An aspartate stands out on this face of 4a-hydroxytetrahydrobiopterin dehydratase from Cellvibrionales: it sits in a strongly acidic stretch of helix and meets both a lysine and a phenylalanine of our 79-residue minibinder. The structures are computed, and so is every change in binding; none comes from a measurement.

Target: MGEHELSFLQKQNCNSEYGGSECLSSKEMDNLLSKLKGWEIIIENNLCKLRCTFYCGNFSESMSLANEIAEISDDQNHHPSMMVEWGKVTVTWWTHELSGLHLNDFIMAAKCSLIATTSTRQ

Starting binder: MRIEIGKRSRKYFSPRLKERLENDPEFRAAYDRVLSGEEILIVIPFAELEDGSVLVVRLMLLLDENGEIVVKVFARERR

Predicted structure:
């Protein structure tokens, strides 16, 4: 269940059809979060968001990682907030249409982790 | 091959360079591993550009608009 579910998240396309969709329940969020190392659910401006910080060696590496995440974000038509600093990138996902978290946010988090851990960067 | 070049990556691939990529032994091996699901993401250096930078390609297992498996190819320059 766990390993196959992470692999499923990494492969899945985001779906922007939100008609009839609901925010994930606490149980659903906890289950999905348990598949993701280093991600946390936070409350910011009264919204649930999904956040992780990725560490690199310098600012150029941070920019490179951010651009790689931008590529997959455009491909999936779902985009994060990113903060790029010397040696780290903080990535935050949420679904504006639902004012909260959706499966898409966890799909993108899984892809981000795959991208970050597959390179020679940290 | 069933590949899709990412929107930001299309600028690197003339028809000749795309044909060269598809015939590259390392790329073909990576394609087979990704398509089978053995790997979900593989990164390979593909070509040296005229300015000395390396064109690095990433192969990622994704689904197309019909829900069928496709290998998406993303490329960027690395110095």
């Amino acid at each position: 269940m766990g390993e196959h579910e992470l692999s499923f998240l990494q492969k899945q396309n985001c779906n922007s059809e939100y008609g009839g969709s609901e925010c994930l329940s606490s149980k659903e969020m906890d289950n999905l979060l348990s598949k993701l190392k280093g991600w946390e659910i936070i409350i910011e401006n009264n919204l649930c968001k999904l956040r992780c910080t990725f560490y690199c060696g310098n600012f150029s590496e941070s920019m490179s990682l951010a651009n790689e995440i931008a590529e997959i974000s455009d491909d999936q038509n779902h985009h994060p907030s990113m903060m790029v600093e010397w040696g780290k990138v903080t990535v935050t996902w949420w679904t504006h249409e639902l004012s909260g978290l959706h499966l898409n946010d966890f799909i993108m988090a899984a892809k981000c982790s795959l991208i970050a851990t597959t390179s020679t960067r940290q | 091959m069933r590949i899709e070049i990412g929107k930001r990556s299309r600028k690197y691939f003339s028809p000749r360079l795309k044909e060269r990529l598809e015939n590259d032994p390392e790329f073909r091996a990576a394609y087979d591993r990704v398509l089978s699901g053995e790997e979900i993401l593989i990164v390979i250096p593909f070509a040296e550009l005229e300015d000395g930078s390396v064109l690095v390609v990433r192969l990622m297992l994704l689904l197309d608009e019909n829900g069928e498996i496709v290998v998406k190819v993303f490329a960027r320059e690395r110095r």

At the start, binder K72 forms a salt bridge with that aspartate, target D75, and binder F74 lies against it. Binder R8 pairs with target D74, and binder R58 with target E68 and E71. The binder's I40, L41 and M60 cover a largely nonpolar target patch around I72, L114 and I115, while its third strand runs past target K11 and N13.

The first round makes L62F in that strand, and the design is predicted to bind better. The leucine only brushes the target, whereas the phenylalanine rests against target Q76 and K111, and binder L63 settles against target K11. The larger side chain probably spans a gap that leucine leaves open. The mutation is carried forward.

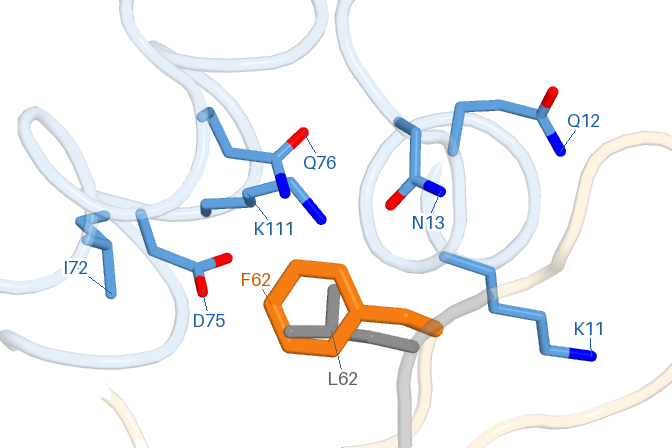
L62F, with the old side chain gray, the new one orange and target residues, including Q76 and K111, blue. The close-ups each come from a single predicted structure, whose polar contacts are dashed; the text goes by what most predictions agree on, which may be fewer bonds.

With I40L, in a binder loop, the modelled interaction gets stronger. Leucine keeps the contacts with target S7, K11 and L114 and also reaches Q10, which isoleucine misses in the running best. Moving the branch point outward may suit this surface, and L40 joins F62 in the running best.

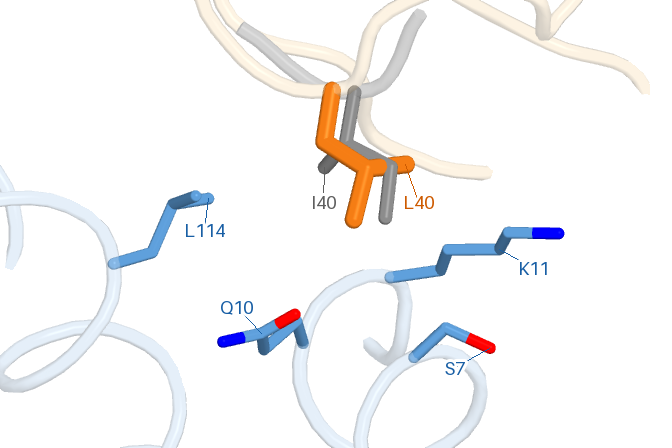
I40L beside target S7, Q10, K11 and L114.

R8F, in the binder's first helix, ranks lower. Arginine lies along target E71 and pairs with D74; phenylalanine leans on D74 with no charge to offer. A bulky nonpolar ring is plausibly an awkward neighbour for carboxylates that prefer water, and the arginine stays.

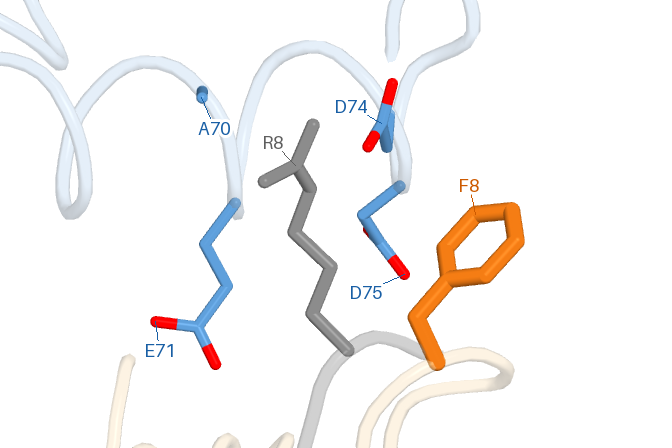
R8F near target E71, D74 and D75.

Next, R58K in the third strand gives a poorer predicted binder. Lysine preserves the salt bridge to target E68 but loses arginine's close fit against that side chain. Charge alone seems insufficient, perhaps because the flat guanidinium group also supplies a contact surface. R58 is kept.

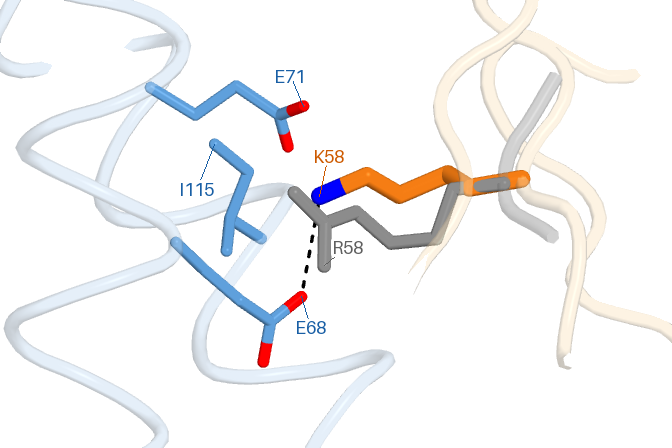
R58K with target E68, E71 and I115.

The variant carrying R76Y, in the fourth strand, is predicted to bind worse. In the running best this arginine also touches target E68 and forms a salt bridge with it, while tyrosine finds no lasting partner. Binder M60 shifts from target K111 to I72 as well, but the lost charge pair is the simpler explanation. The mutation is dropped.

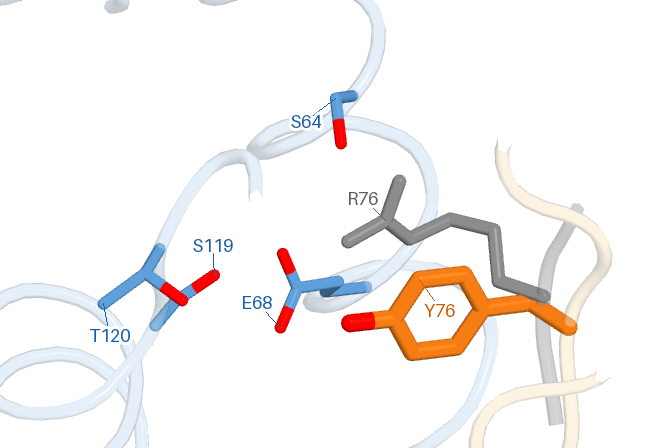
R76Y with target S64, E68, S119 and T120.

E4K reverses a charge in the first strand and ranks far lower. The glutamate has no stable contact with the target, and the variant cannot be placed on it reliably, so contacts do not explain the drop. An effect on the binder's own fold or charge balance is possible. E4 remains.

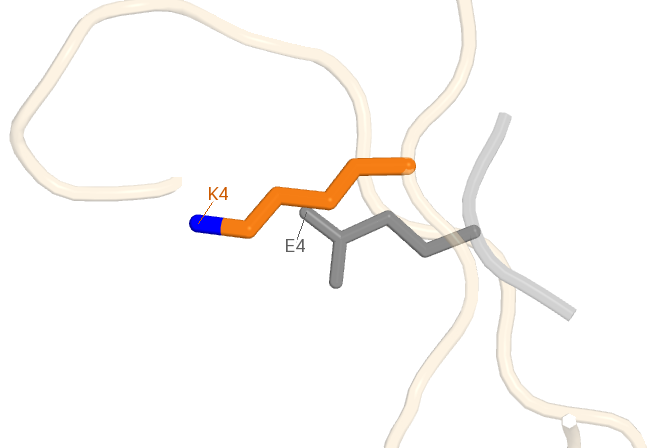
E4K laid onto the earlier design's pose, with no target residue near enough to draw.

Back in the third strand, F62E leaves predicted binding about the same. The ring's contact with target Q76 gives way to a salt bridge with K111 and a contact with K11, at the price of approaching the like-charged D75. Elsewhere, hydrogen bonds involving the backbone appear while binder L40 and R58 lose some packing. Gains and costs appear to cancel, and F62 stays.

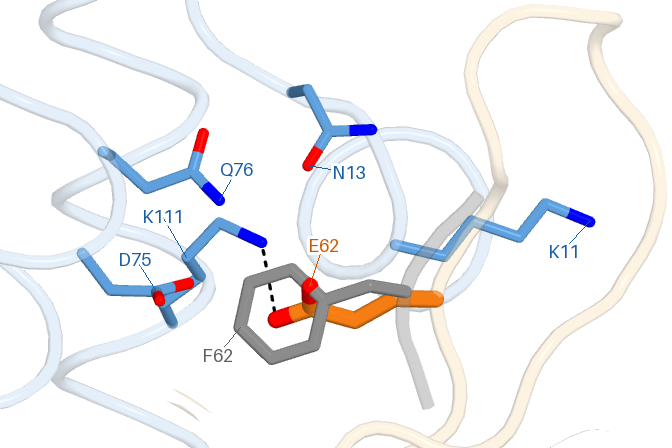
F62E among target K11, D75, Q76 and K111.

R8S, in the first helix, ranks about level with the running best. Serine gives up the salt bridge to target D74 and only grazes E71, and binder S9 loses its hydrogen bond to that glutamate. The bridge therefore looks dispensable, suggesting that the trouble with R8F lies in the ring itself. The serine is not adopted.

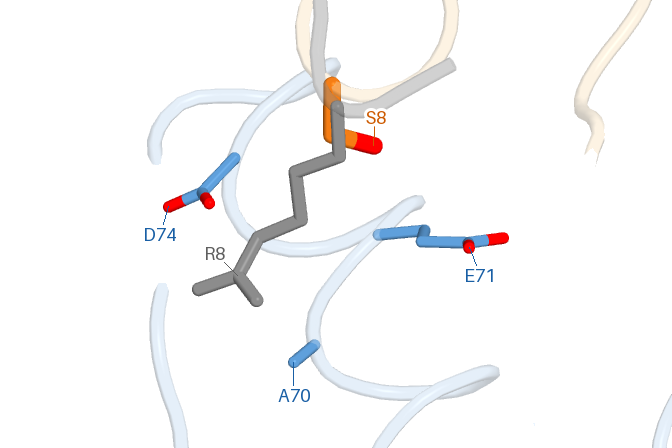
R8S near target A70, E71 and D74.

The modelled interaction gets much weaker with M60L, in the third strand. Methionine reaches target K111, whereas leucine makes only glancing contact with I72. Both are hydrophobic and similar in volume, so the difference probably lies in methionine's longer, flexible, unbranched chain. M60 is retained.

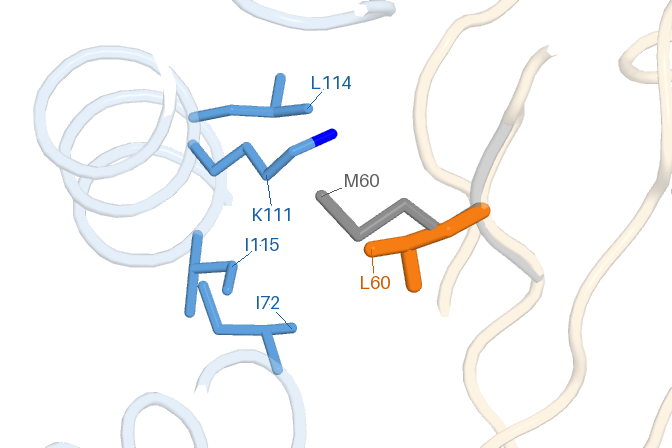
M60L with target I72, K111, L114 and I115.

L40R, in the loop, makes no appreciable difference to predicted binding. Of leucine's target partners, S7, Q10, K11 and L114, arginine keeps only L114, and binder M60 and F62 lose contacts too. New contacts from binder K7 to target D75 and from binder R8 to target D74 may compensate. The running best keeps its leucine.

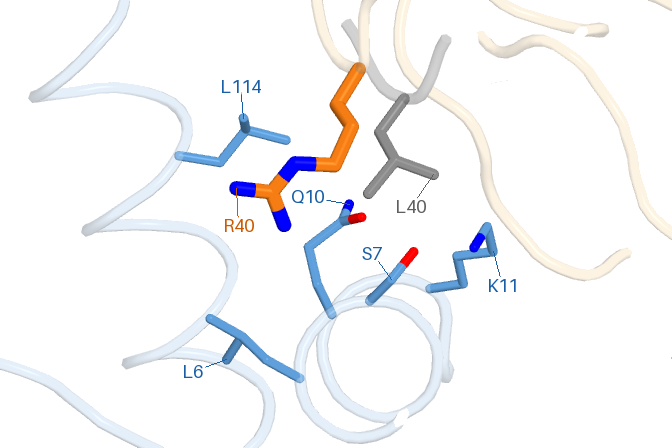
L40R beside target S7, Q10, K11 and L114.

With R58H, in the third strand, the design ranks about the same. Histidine lies against target E68 without the salt bridge, the converse of what lysine does. Taken together, the two variants suggest that a flat side chain fitting against this glutamate matters more than the charge. Arginine stays in place.

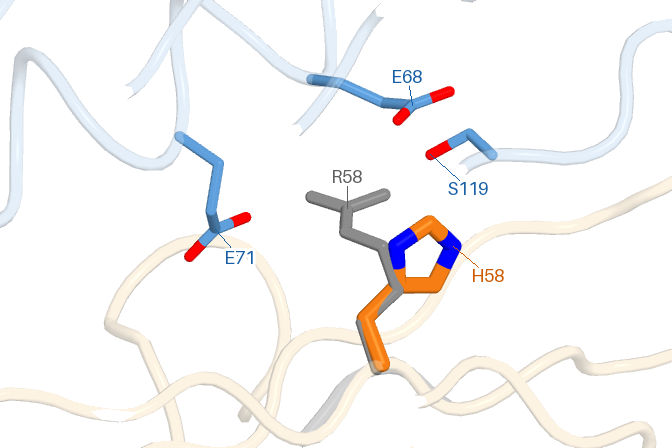
R58H with target E68, E71 and S119.

A75N, in the fourth strand, makes a much poorer predicted binder. Alanine just skims target E71, and the asparagine variant has no trustworthy bound arrangement to inspect. There may be too little room for a larger polar group, or the strand may tolerate asparagine badly; the contacts cannot say which. Alanine is kept.

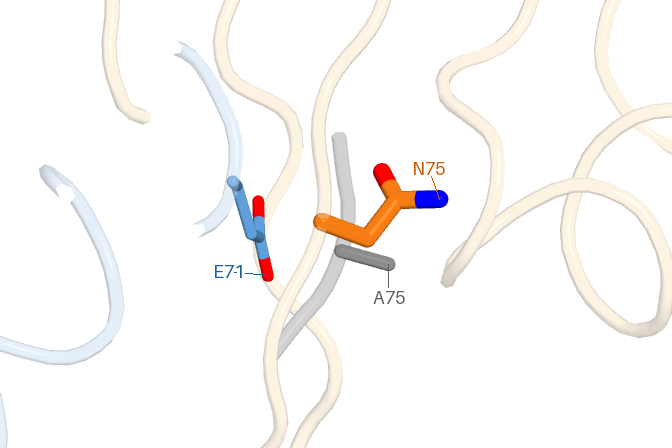
A75N next to target E71.

Further along that strand, R78L is predicted to bind worse. Arginine hydrogen-bonds to Q122 at the target's C-terminus, which leucine hardly reaches and has no polar side-chain group to engage. Binder M60 and F62 both gain contact with target I72, apparently too little to repay the loss, and the mutation is set aside.

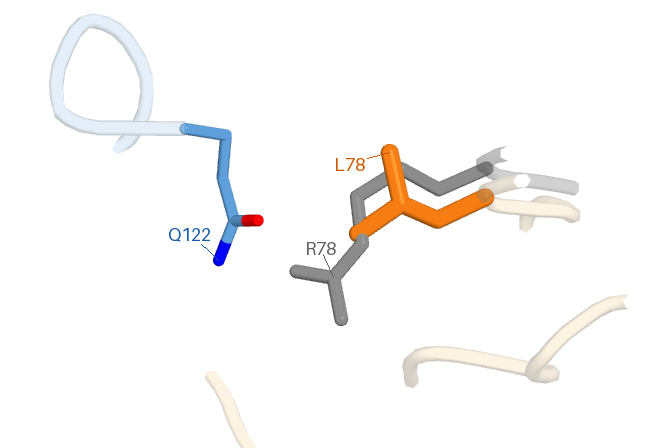
R78L next to target Q122.

K72A, also in the fourth strand, ranks far lower. Lysine lays its chain against target D75 and pairs with the carboxylate; with alanine, the binder's position on the target becomes uncertain. This salt bridge likely helps anchor the binder on the acidic helix, and K72 stays.

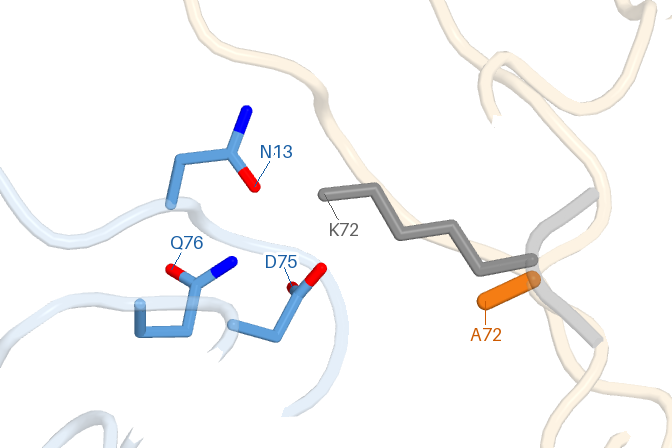
K72A laid onto the earlier design's pose, with target N13, D75 and Q76.

I69D, in the same strand, yields a better predicted binder. Isoleucine makes no persistent target contact, but aspartate forms a salt bridge with target K11. Backbone-mediated hydrogen bonds also appear from binder K7, L61 and L63 to target D75, Q10 and K11, respectively. These polar links seem to outweigh the packing lost by binder L40 and M60, and D69 enters the running best.

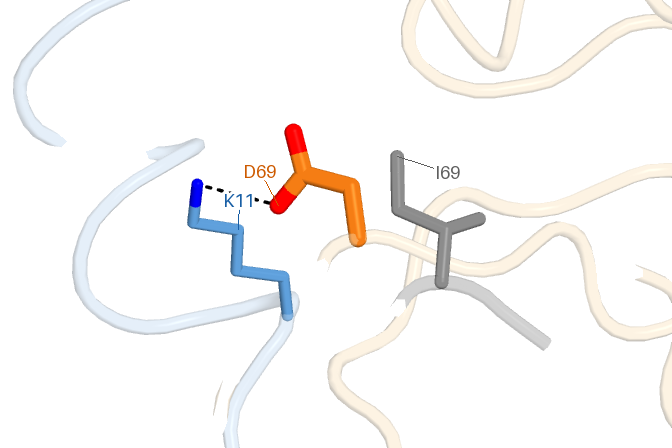
I69D next to target K11.

After L63F, in the third strand, the modelled interaction is essentially unchanged. Both residues touch target K11 and Q12 and hydrogen-bond through the backbone to K11 and N13. The ring additionally reaches target F8, and binder M60 and R76 gain contacts, but binder L61 loses its hydrogen bond to target Q10. The extra surface brings no evident benefit, so L63 remains.

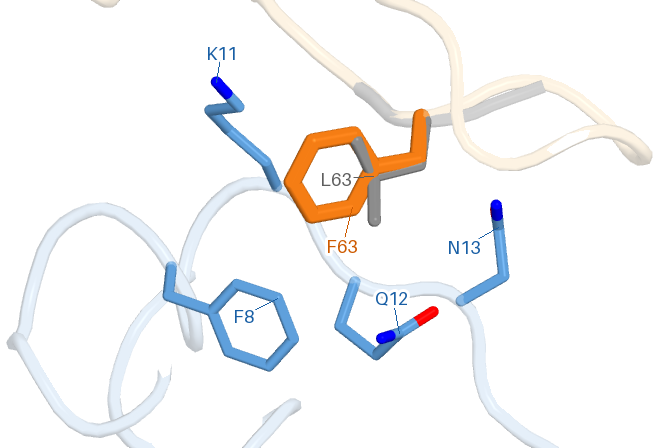
L63F with target F8, K11, Q12 and N13.

The best design overall is I40L+L62F+I69D, which is predicted to bind far better than the start and has a confidently modelled interface.

Final binder: MRIEIGKRSRKYFSPRLKERLENDPEFRAAYDRVLSGEELLIVIPFAELEDGSVLVVRLMLFLDENGEDVVKVFARERR

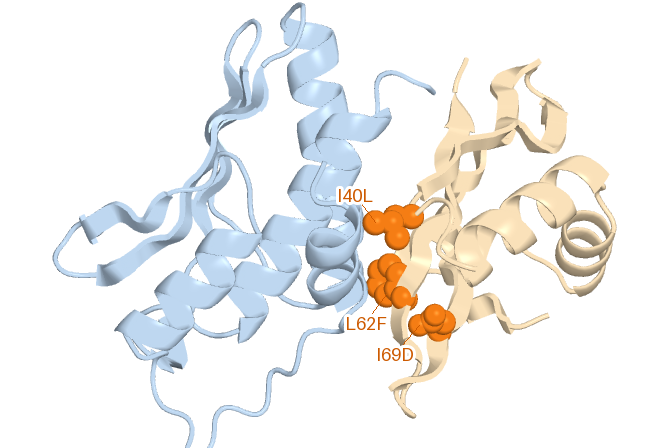
The final complex, with the target pale blue, the binder pale orange and the side chains that differ from the start as orange spheres.

The predictions favor a binder that matches the target's charges locally. Facing the acidic helix, that means lysine at binder position 72 for target D75, and arginine at 76 plus arginine or histidine at 58 for target E68. Target K11 suits an aspartate at binder 69, and target Q122 a hydrogen-bonding arginine at binder 78. The binder's third strand is best kept within backbone hydrogen-bonding reach of target Q10, K11 and N13.

For packing, the predictions favor methionine at binder 60, phenylalanine over leucine at 62 and leucine over isoleucine at 40, although glutamate at 62 and arginine at 40 do about as well through different contacts. Binder L41 and F74 supply further nonpolar contact but are never varied, while position 8 accepts serine and 63 accepts phenylalanine. The binder changes to avoid most are leucine at 60, alanine at 72, asparagine at 75 and lysine at 4, followed by phenylalanine at 8, tyrosine at 76, lysine at 58 and leucine at 78.